Target, a bacterial acyl carrier protein: MASIEERVRDLVIEQLGVKPEDVTPEASFIDDLGADSLDTVELVMAFEEAFDLEIPDEDAEKMVTVGDAVKYLESRQTS

Starting binder, a nanobody (VHH): EVQLVESGGGLVQAGGSLRLSCVASGIELDIFWVAWYRQPPGNERDWVATIIDRVEWYADSVKGRFTVSRDNAKNTLYLQMNSLEPEDTATYYCWDGDRKIWGQGTLVTVSS

The two are predicted to dock like this:
């Protein structure tokens, strides 16, 4: 089973069309990976589907970098 | 002020091991998101490994050879490097992801 960070990285690469080496924990979706507002919405939806959970808008707003997303999703994987 | 200070670098023979330390100083004691980077001579800085809370990430080039760990009582992050190769020669930096600050770096030289 792929780890949380592997799954997040794969989704980011797939959704944003970026190089794997550019997807690092400090990389900002908007500033570093070139995401626009539509991209960020689609990315959050992809996370919700892949991890079978709902991400409130207030939490999605805090996901600035790849590391932020990994940290959030890891905290929500209680089982 | 929070500062990151790396130590433990030095000269080591190929196949050897070395453990780097990154000590966080300041009034904040939690280090939840810390990463190691390295800059080989004449090259760009490359990501090596990250620990966020209890999740560990590794670059493919070091996976299985390097291990990150954390000692919260000492505010210290460690990078255990095993099976070192000359290609691992670089200045190693730690990075705090929550505060977006870099350490000063510690040089690791791996000779054949």
């Amino acid at each position: 089973m792929a780890s949380i960070e592997e799954r997040v990285r794969d989704l980011v690469i797939e959704q944003l069309g970026v190089k794997p080496e550019d997807v690092t924990p400090e990389a900002s979706f908007i500033d570093d990976l070139g995401a626009d507002s539509l991209d960020t919405v689609e990315l959050v939806m992809a996370f919700e589907e892949a991890f079978d959970l709902e991400i409130p808008d207030e939490d999605a707003e805090k996901m600035v970098t790849v590391g932020d997303a990994v940290k959030y999703l890891e905290s929500r994987q209680t089982s | 002020e929070v500062q990151l200070v790396e130590s433990g670098g030095g000269l080591v023979q190929a196949g050897g091991s070395l453990r780097l330390s990154c000590v966080a100083s300041g009034i904040e004691l939690d280090i939840f998101w810390v990463a190691w980077y390295r800059q080989p001579p004449g090259n760009e800085r490359d990501w090596v490994a990250t620990i966020i809370d209890r999740v560990e990430w590794y670059a493919d080039s070091v996976k299985g050879r390097f291990t990150v760990s954390r000692d919260n009582a000492k505010n210290t992050l460690y990078l255990q490097m095993n099976s070192l190769e000359p290609e691992d020669t670089a200045t190693y930096y730690c990075w705090d992801g929550d505060r977006k600050i870099w350490g000063q770096g510690t040089l690791v030289t791996v000779s054949s």

The site on the target comprised the helical residues I4, E5, E6, R9, V66, G67, D68, V70, K71, E74 and S75, together with the loop residues V23, T24, P25, E26 and T65. All structures and changes in binding were computed, and none was measured at the bench. Nanobody residues are numbered sequentially, not by an antibody scheme. Every substitution was made in the binder, on the current lead, which at first was the starting sequence.

## Round 1

V55A/W95H shrank a valine in CDR2 and a tryptophan in CDR3. Neither had assignable contacts, since the starting design could not be placed reliably on the target. With this pair, the current lead was predicted to remain the better binder. The variant was also poorly placed, so any cost of losing hydrophobic surface was conjecture.

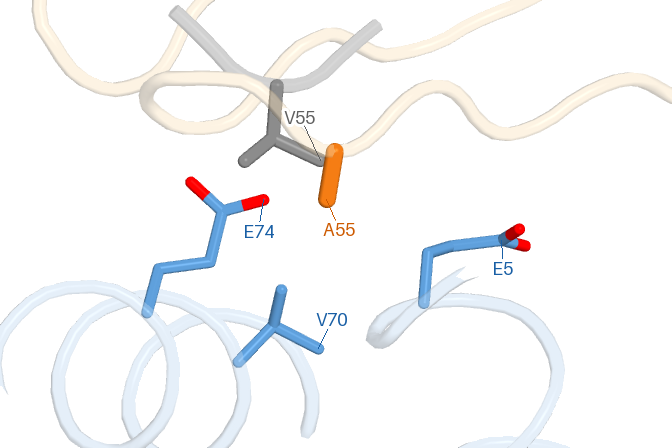
V55A near target E5, V70 and E74, with the old side chain gray, the new one orange and target residues blue. Dashes in these pictures mark polar contacts in a single prediction; some don't hold up in repeat predictions, and the text doesn't count them.

## Round 2

R54S/R99I removed arginines from CDR2 and CDR3, neither with a known partner. Against the target, this form was predicted to perform on a par with the current lead, which was kept. Shedding the positive charges left the binding mode unresolved.

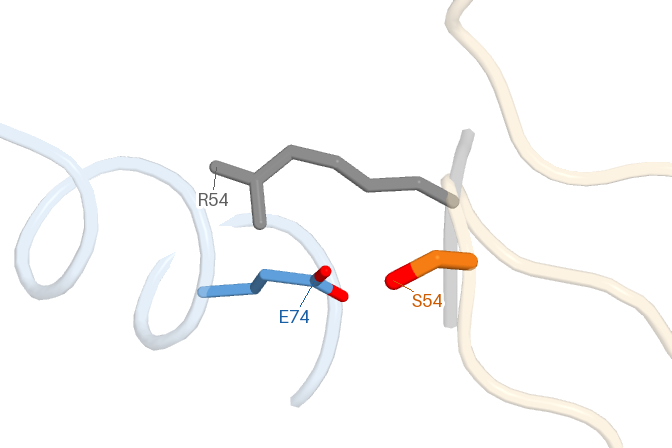
R54S near target E74.

## Round 3

W57R/W95H replaced tryptophans in CDR2 and CDR3, both without defined contacts. Predicted binding was diminished. No dependable placement emerged, though the loss of large aromatic faces may have mattered.

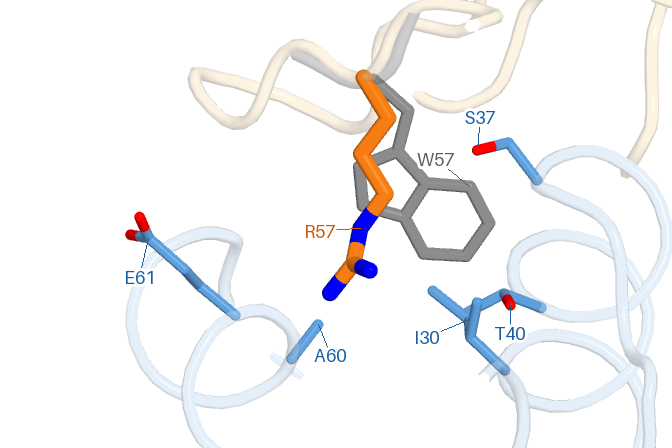
W57R near target I30, S37, T40, A60 and E61, with the old binder laid onto the new pose.

## Round 4

F32Y/W95S added a hydroxyl in CDR1 and removed the CDR3 indole, at positions with no established partners. The pair likely made the nanobody a looser binder, by prediction, and its orientation stayed uncertain. Each variant lacking W95 had now lost ground, which hinted at a role for it, although it was never changed alone.

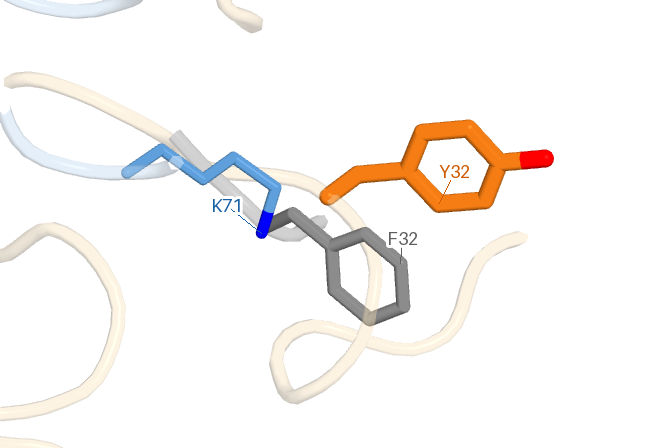
F32Y near target K71.

## Round 5

E56K/W57K put lysines in place of neighboring CDR2 residues whose contacts were unknown. The modelled consequence was weakened binding, again without a settled position. Positive charge here evidently did not suffice, even against an acidic target.

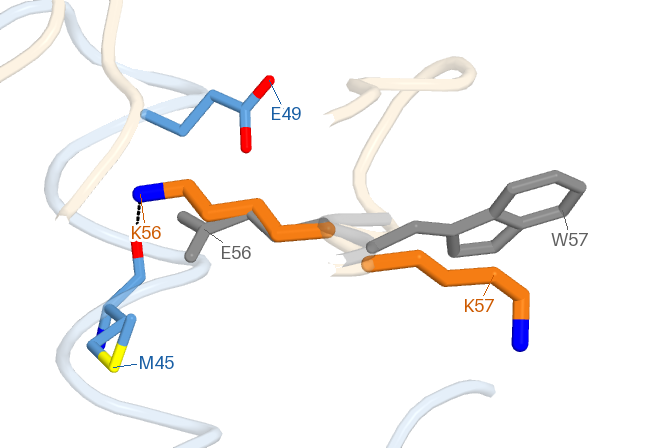
E56K/W57K near target M45 and E49, with the old binder laid onto the new pose.

## Round 6

I52V/D53S/E56S shortened an isoleucine and removed two acids in CDR2, none with a known partner. Had these gone ahead, the design would have been expected to bind less well than the current lead. There were no trustworthy contacts to explain why.

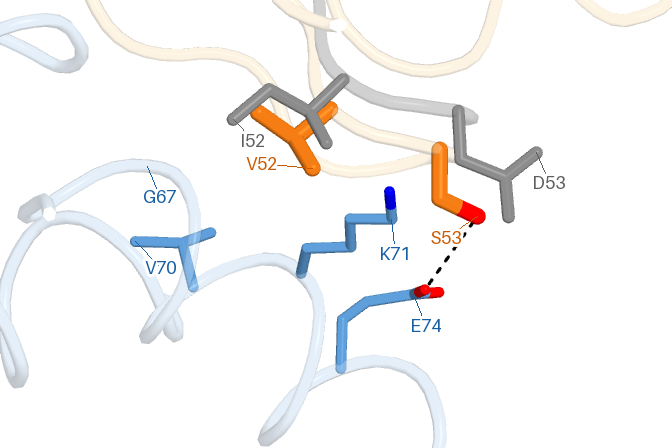
I52V/D53S near target G67, V70, K71 and E74.

## Round 7

I52Y/E56P/D98Y brought a tyrosine and a proline into CDR2 and a tyrosine into CDR3, where contacts were still undefined. This form performed worse than the current lead in the prediction and was not convincingly docked. Proline may have constrained the loop, but its effect could not be separated.

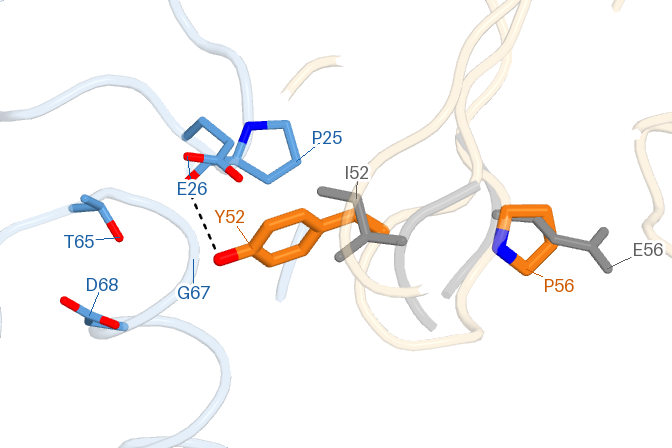
I52Y/E56P near target P25, E26, T65, G67 and D68, with the old binder laid onto the new pose.

## Round 8

F32Y/T50D/V55I changed a CDR1 residue and two CDR2 residues, all lacking assigned partners. Computed binding was reduced, and the geometry remained in doubt. An extra acid might have suited this target poorly.

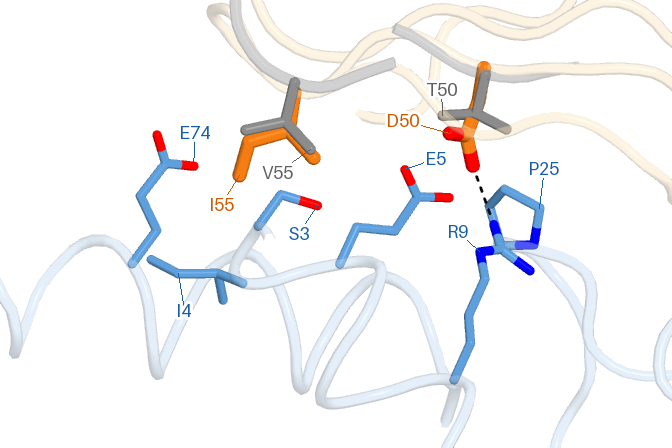
T50D/V55I near target S3, I4, E5, R9, P25 and E74, with the old binder laid onto the new pose.

## Round 9

W33Y/G97K exchanged a CDR1 tryptophan for tyrosine and gave a CDR3 glycine a long, basic side chain. Neither old residue had a known contact. The pair was predicted to make a tighter binder, and the variant became the current lead.

The nanobody now had a well-defined position. Y33 hydrogen-bonded to target E26 and lay against G67 and K71. K97 rested on E26, formed salt bridges with E26 and D68, and hydrogen-bonded to T65. A hydroxyl donor and a cation converging on this acidic patch probably anchored the complex, though their shares could not be separated.

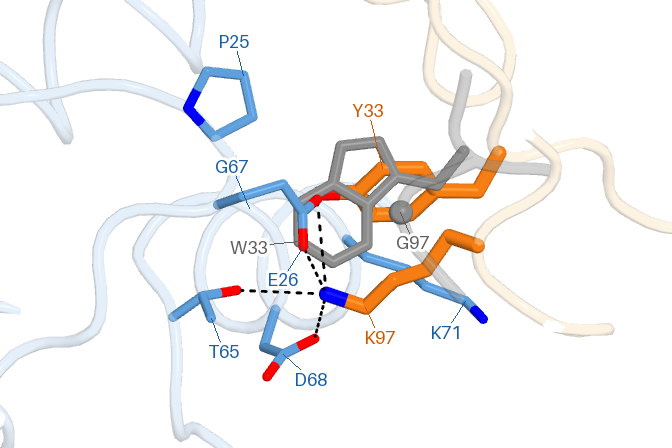
W33Y/G97K with target P25, E26, T65, G67, D68 and K71.

## Round 10

I31E/I52V/K97S altered all three CDRs. I31 had no persistent contact, I52 sat against target G67, V70 and K71, and K97 engaged E26, D68 and T65. The predicted consequence was greatly weakened binding, and the defined placement vanished. Serine lacks the charge and reach to bridge the acids, a likely cause, although the shorter V52 and acidic E31 may have contributed.

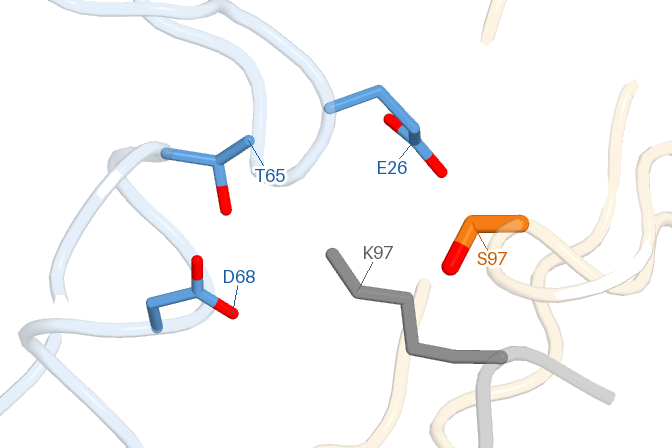
K97S near target E26, T65 and D68.

## Round 11

Y33A/V55Y removed the tyrosine that touched target E26, G67 and K71, and enlarged a valine nestled among I4, E5, V70 and E74. With these substitutions, the current lead was expected to stay by far the better binder. The variant could not be positioned reliably. Alanine cannot supply the hydrogen bond to E26, and a ring at position 55 may have crowded the helices.

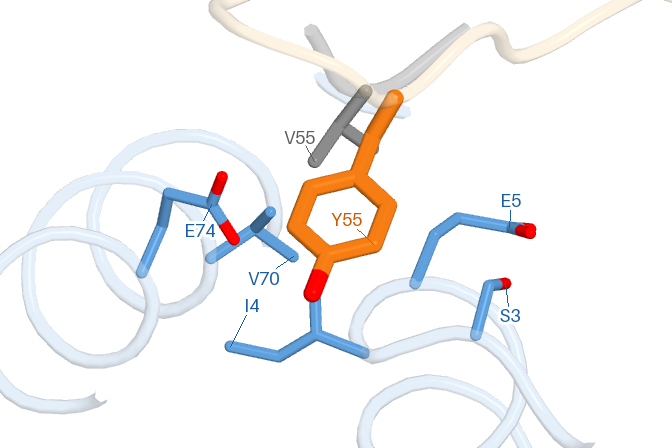
V55Y near target S3, I4, E5, V70 and E74, with the variant laid onto the earlier design's pose.

## Round 12

D53L/E56L swapped two CDR2 acids for leucines. D53 had sat close to the like-charged target E74, while E56 only grazed E5. This form was predicted to perform better than the current lead and replaced it.

L53 settled against target K71, E74 and S75, whereas L56 made no lasting contact. Trading repulsion for nonpolar packing along the helix was the plausible reason. Removing both acids in round 6 had not helped, but that variant had small serines, carried I52V and lacked Y33 and K97.

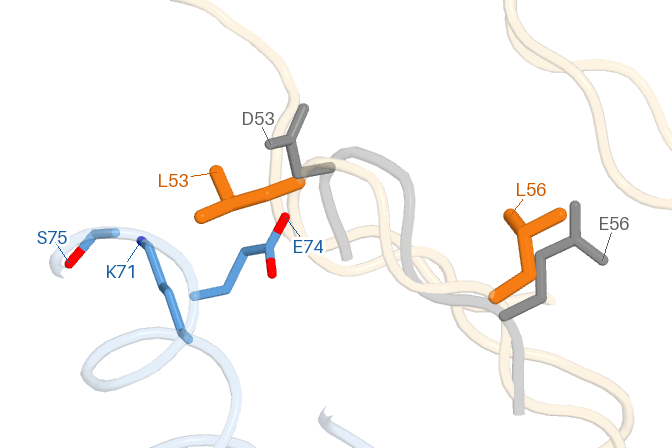
D53L/E56L with target K71, E74 and S75.

## Round 13

F32Q/R99Y/K100N replaced a CDR1 phenylalanine and two basic residues in CDR3, none in steady contact with the target. Modelled binding was enhanced, and all three were carried forward. Q32 merely brushed target K71, and Y99 and N100 had no regular partners, so the contacts did not explain the gain.

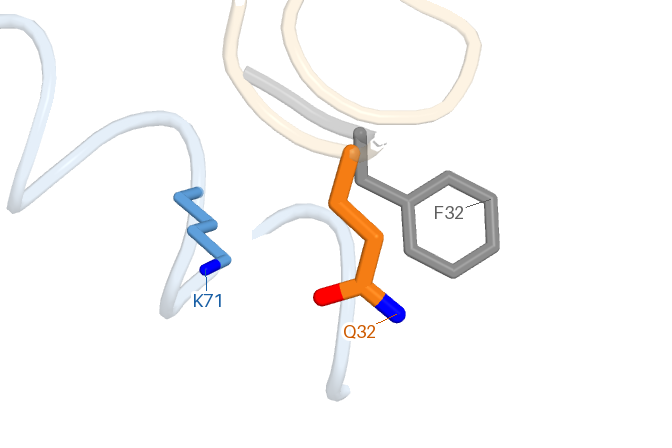
F32Q near target K71.

## Round 14

I31F/K97R changed a CDR1 residue with no stable contact and the CDR3 lysine that bound target E26, D68 and T65. The pair was computed to make a tighter binder, giving a new current lead. F31 found no consistent partner, and R97 kept the salt bridges and the hydrogen bond. Its broad guanidinium group may have spanned the acids better, but an indirect effect of F31 was also possible.

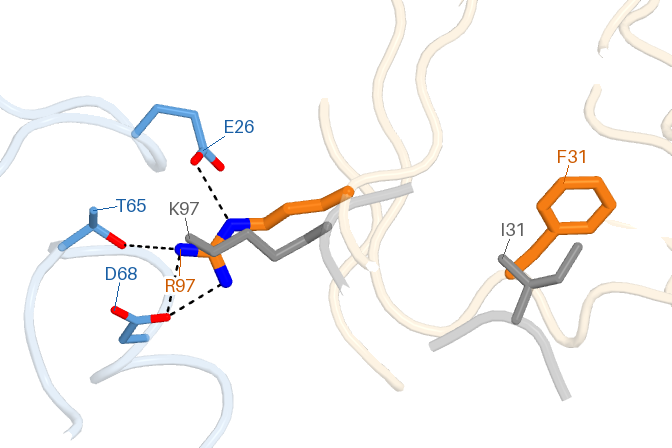
I31F/K97R with target E26, T65 and D68.

## Round 15

Q32D/V34A changed two CDR1 residues, neither of which touched the target consistently in the current lead. The computed consequence was sharply weakened binding.

D32 only skimmed target K71 and A34 had no steady contact, yet the interface rearranged. Binder R97 lost its links to E26 and T65, and W57 left T24. New hydrogen bonds, from binder Y33 to T65 and the P25 backbone and from binder Y37 to E26, apparently did not compensate. Position 34 usually faces the nanobody core, so alanine may have loosened the loop's support, or the added acid may have disturbed nearby charge pairing.

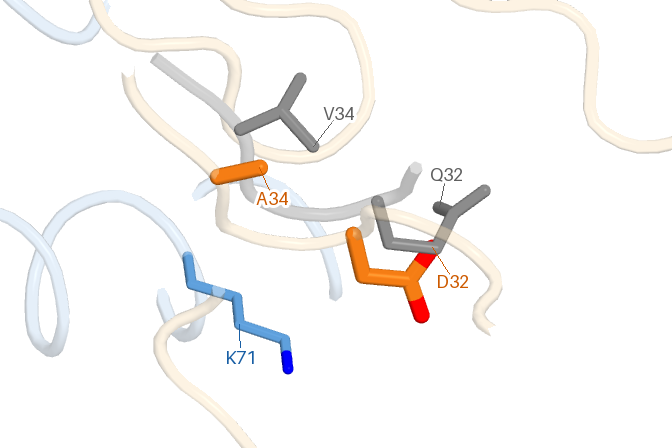
Q32D/V34A near target K71.

## Round 16

Y33D/R54K/R97P changed a contact residue in each CDR. Y33 hydrogen-bonded to target E26 and lay on E26 and G67, R54 leaned on E74 and formed a salt bridge with it, and R97 held E26, D68 and T65. Had these gone ahead, the design would have been predicted to bind far less well than the current lead. No credible binding mode survived. Aspartate probably repelled E26 and proline could not pair with the acids, while any effect of the conservative R54K was hidden.

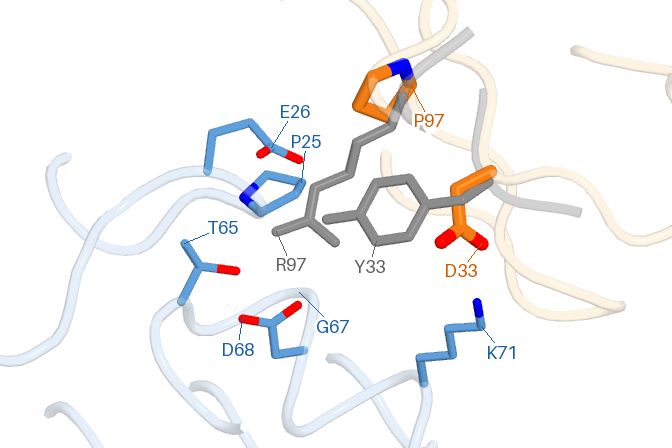
Y33D/R97P near target P25, E26, T65, G67, D68 and K71, with the variant laid onto the earlier design's pose.

## Resulting design

The best design was the lead from round 14, carrying I31F/F32Q/W33Y/D53L/E56L/K97R/R99Y/K100N. It had a confidently modelled interface and was predicted to bind far better than the starting nanobody.

Its sequence: EVQLVESGGGLVQAGGSLRLSCVASGIELDFQYVAWYRQPPGNERDWVATIILRVLWYADSVKGRFTVSRDNAKNTLYLQMNSLEPEDTATYYCWDRDYNIWGQGTLVTVSS

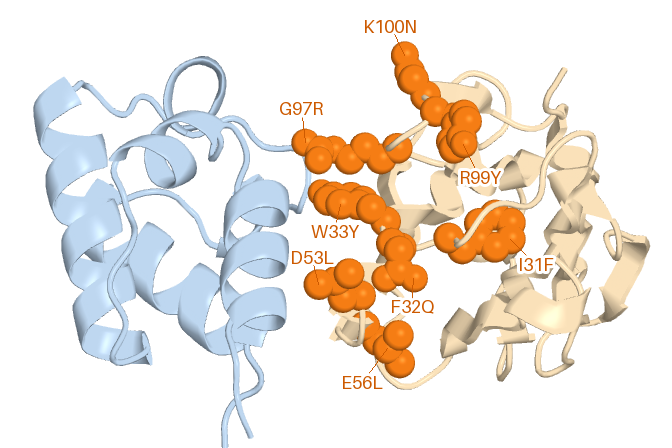
The whole complex, with the target pale blue, the binder pale orange and side chains that differ from the start as orange spheres.

## What the target favored

The predictions favored a long cation at binder position 97, arginine or lysine, reaching target E26, D68 and T65. Beside it they favored a tyrosine at 33, donating a hydrogen bond to E26, which binder W95 also covered.

CDR2 supplied a largely nonpolar face. Binder I52, L53 and V55 lay along the target helix bearing V70, K71 and E74, W57 spanned E5, T24, P25, V66 and V70, and T50 and framework W47 met P25. Salt bridges joined binder R54 to target E74, and framework D60 and K63 to target R9 and E6; the framework contacts were never varied.

The predictions argued against acids facing target E26 or E74, losing the tyrosine at 33 or the charge at 97, and extra bulk at 55. They also advised care at positions 32 and 34, where substitutions with little direct contact upset the interface. Substitutions were always tested in groups, so each single-position preference remained an inference.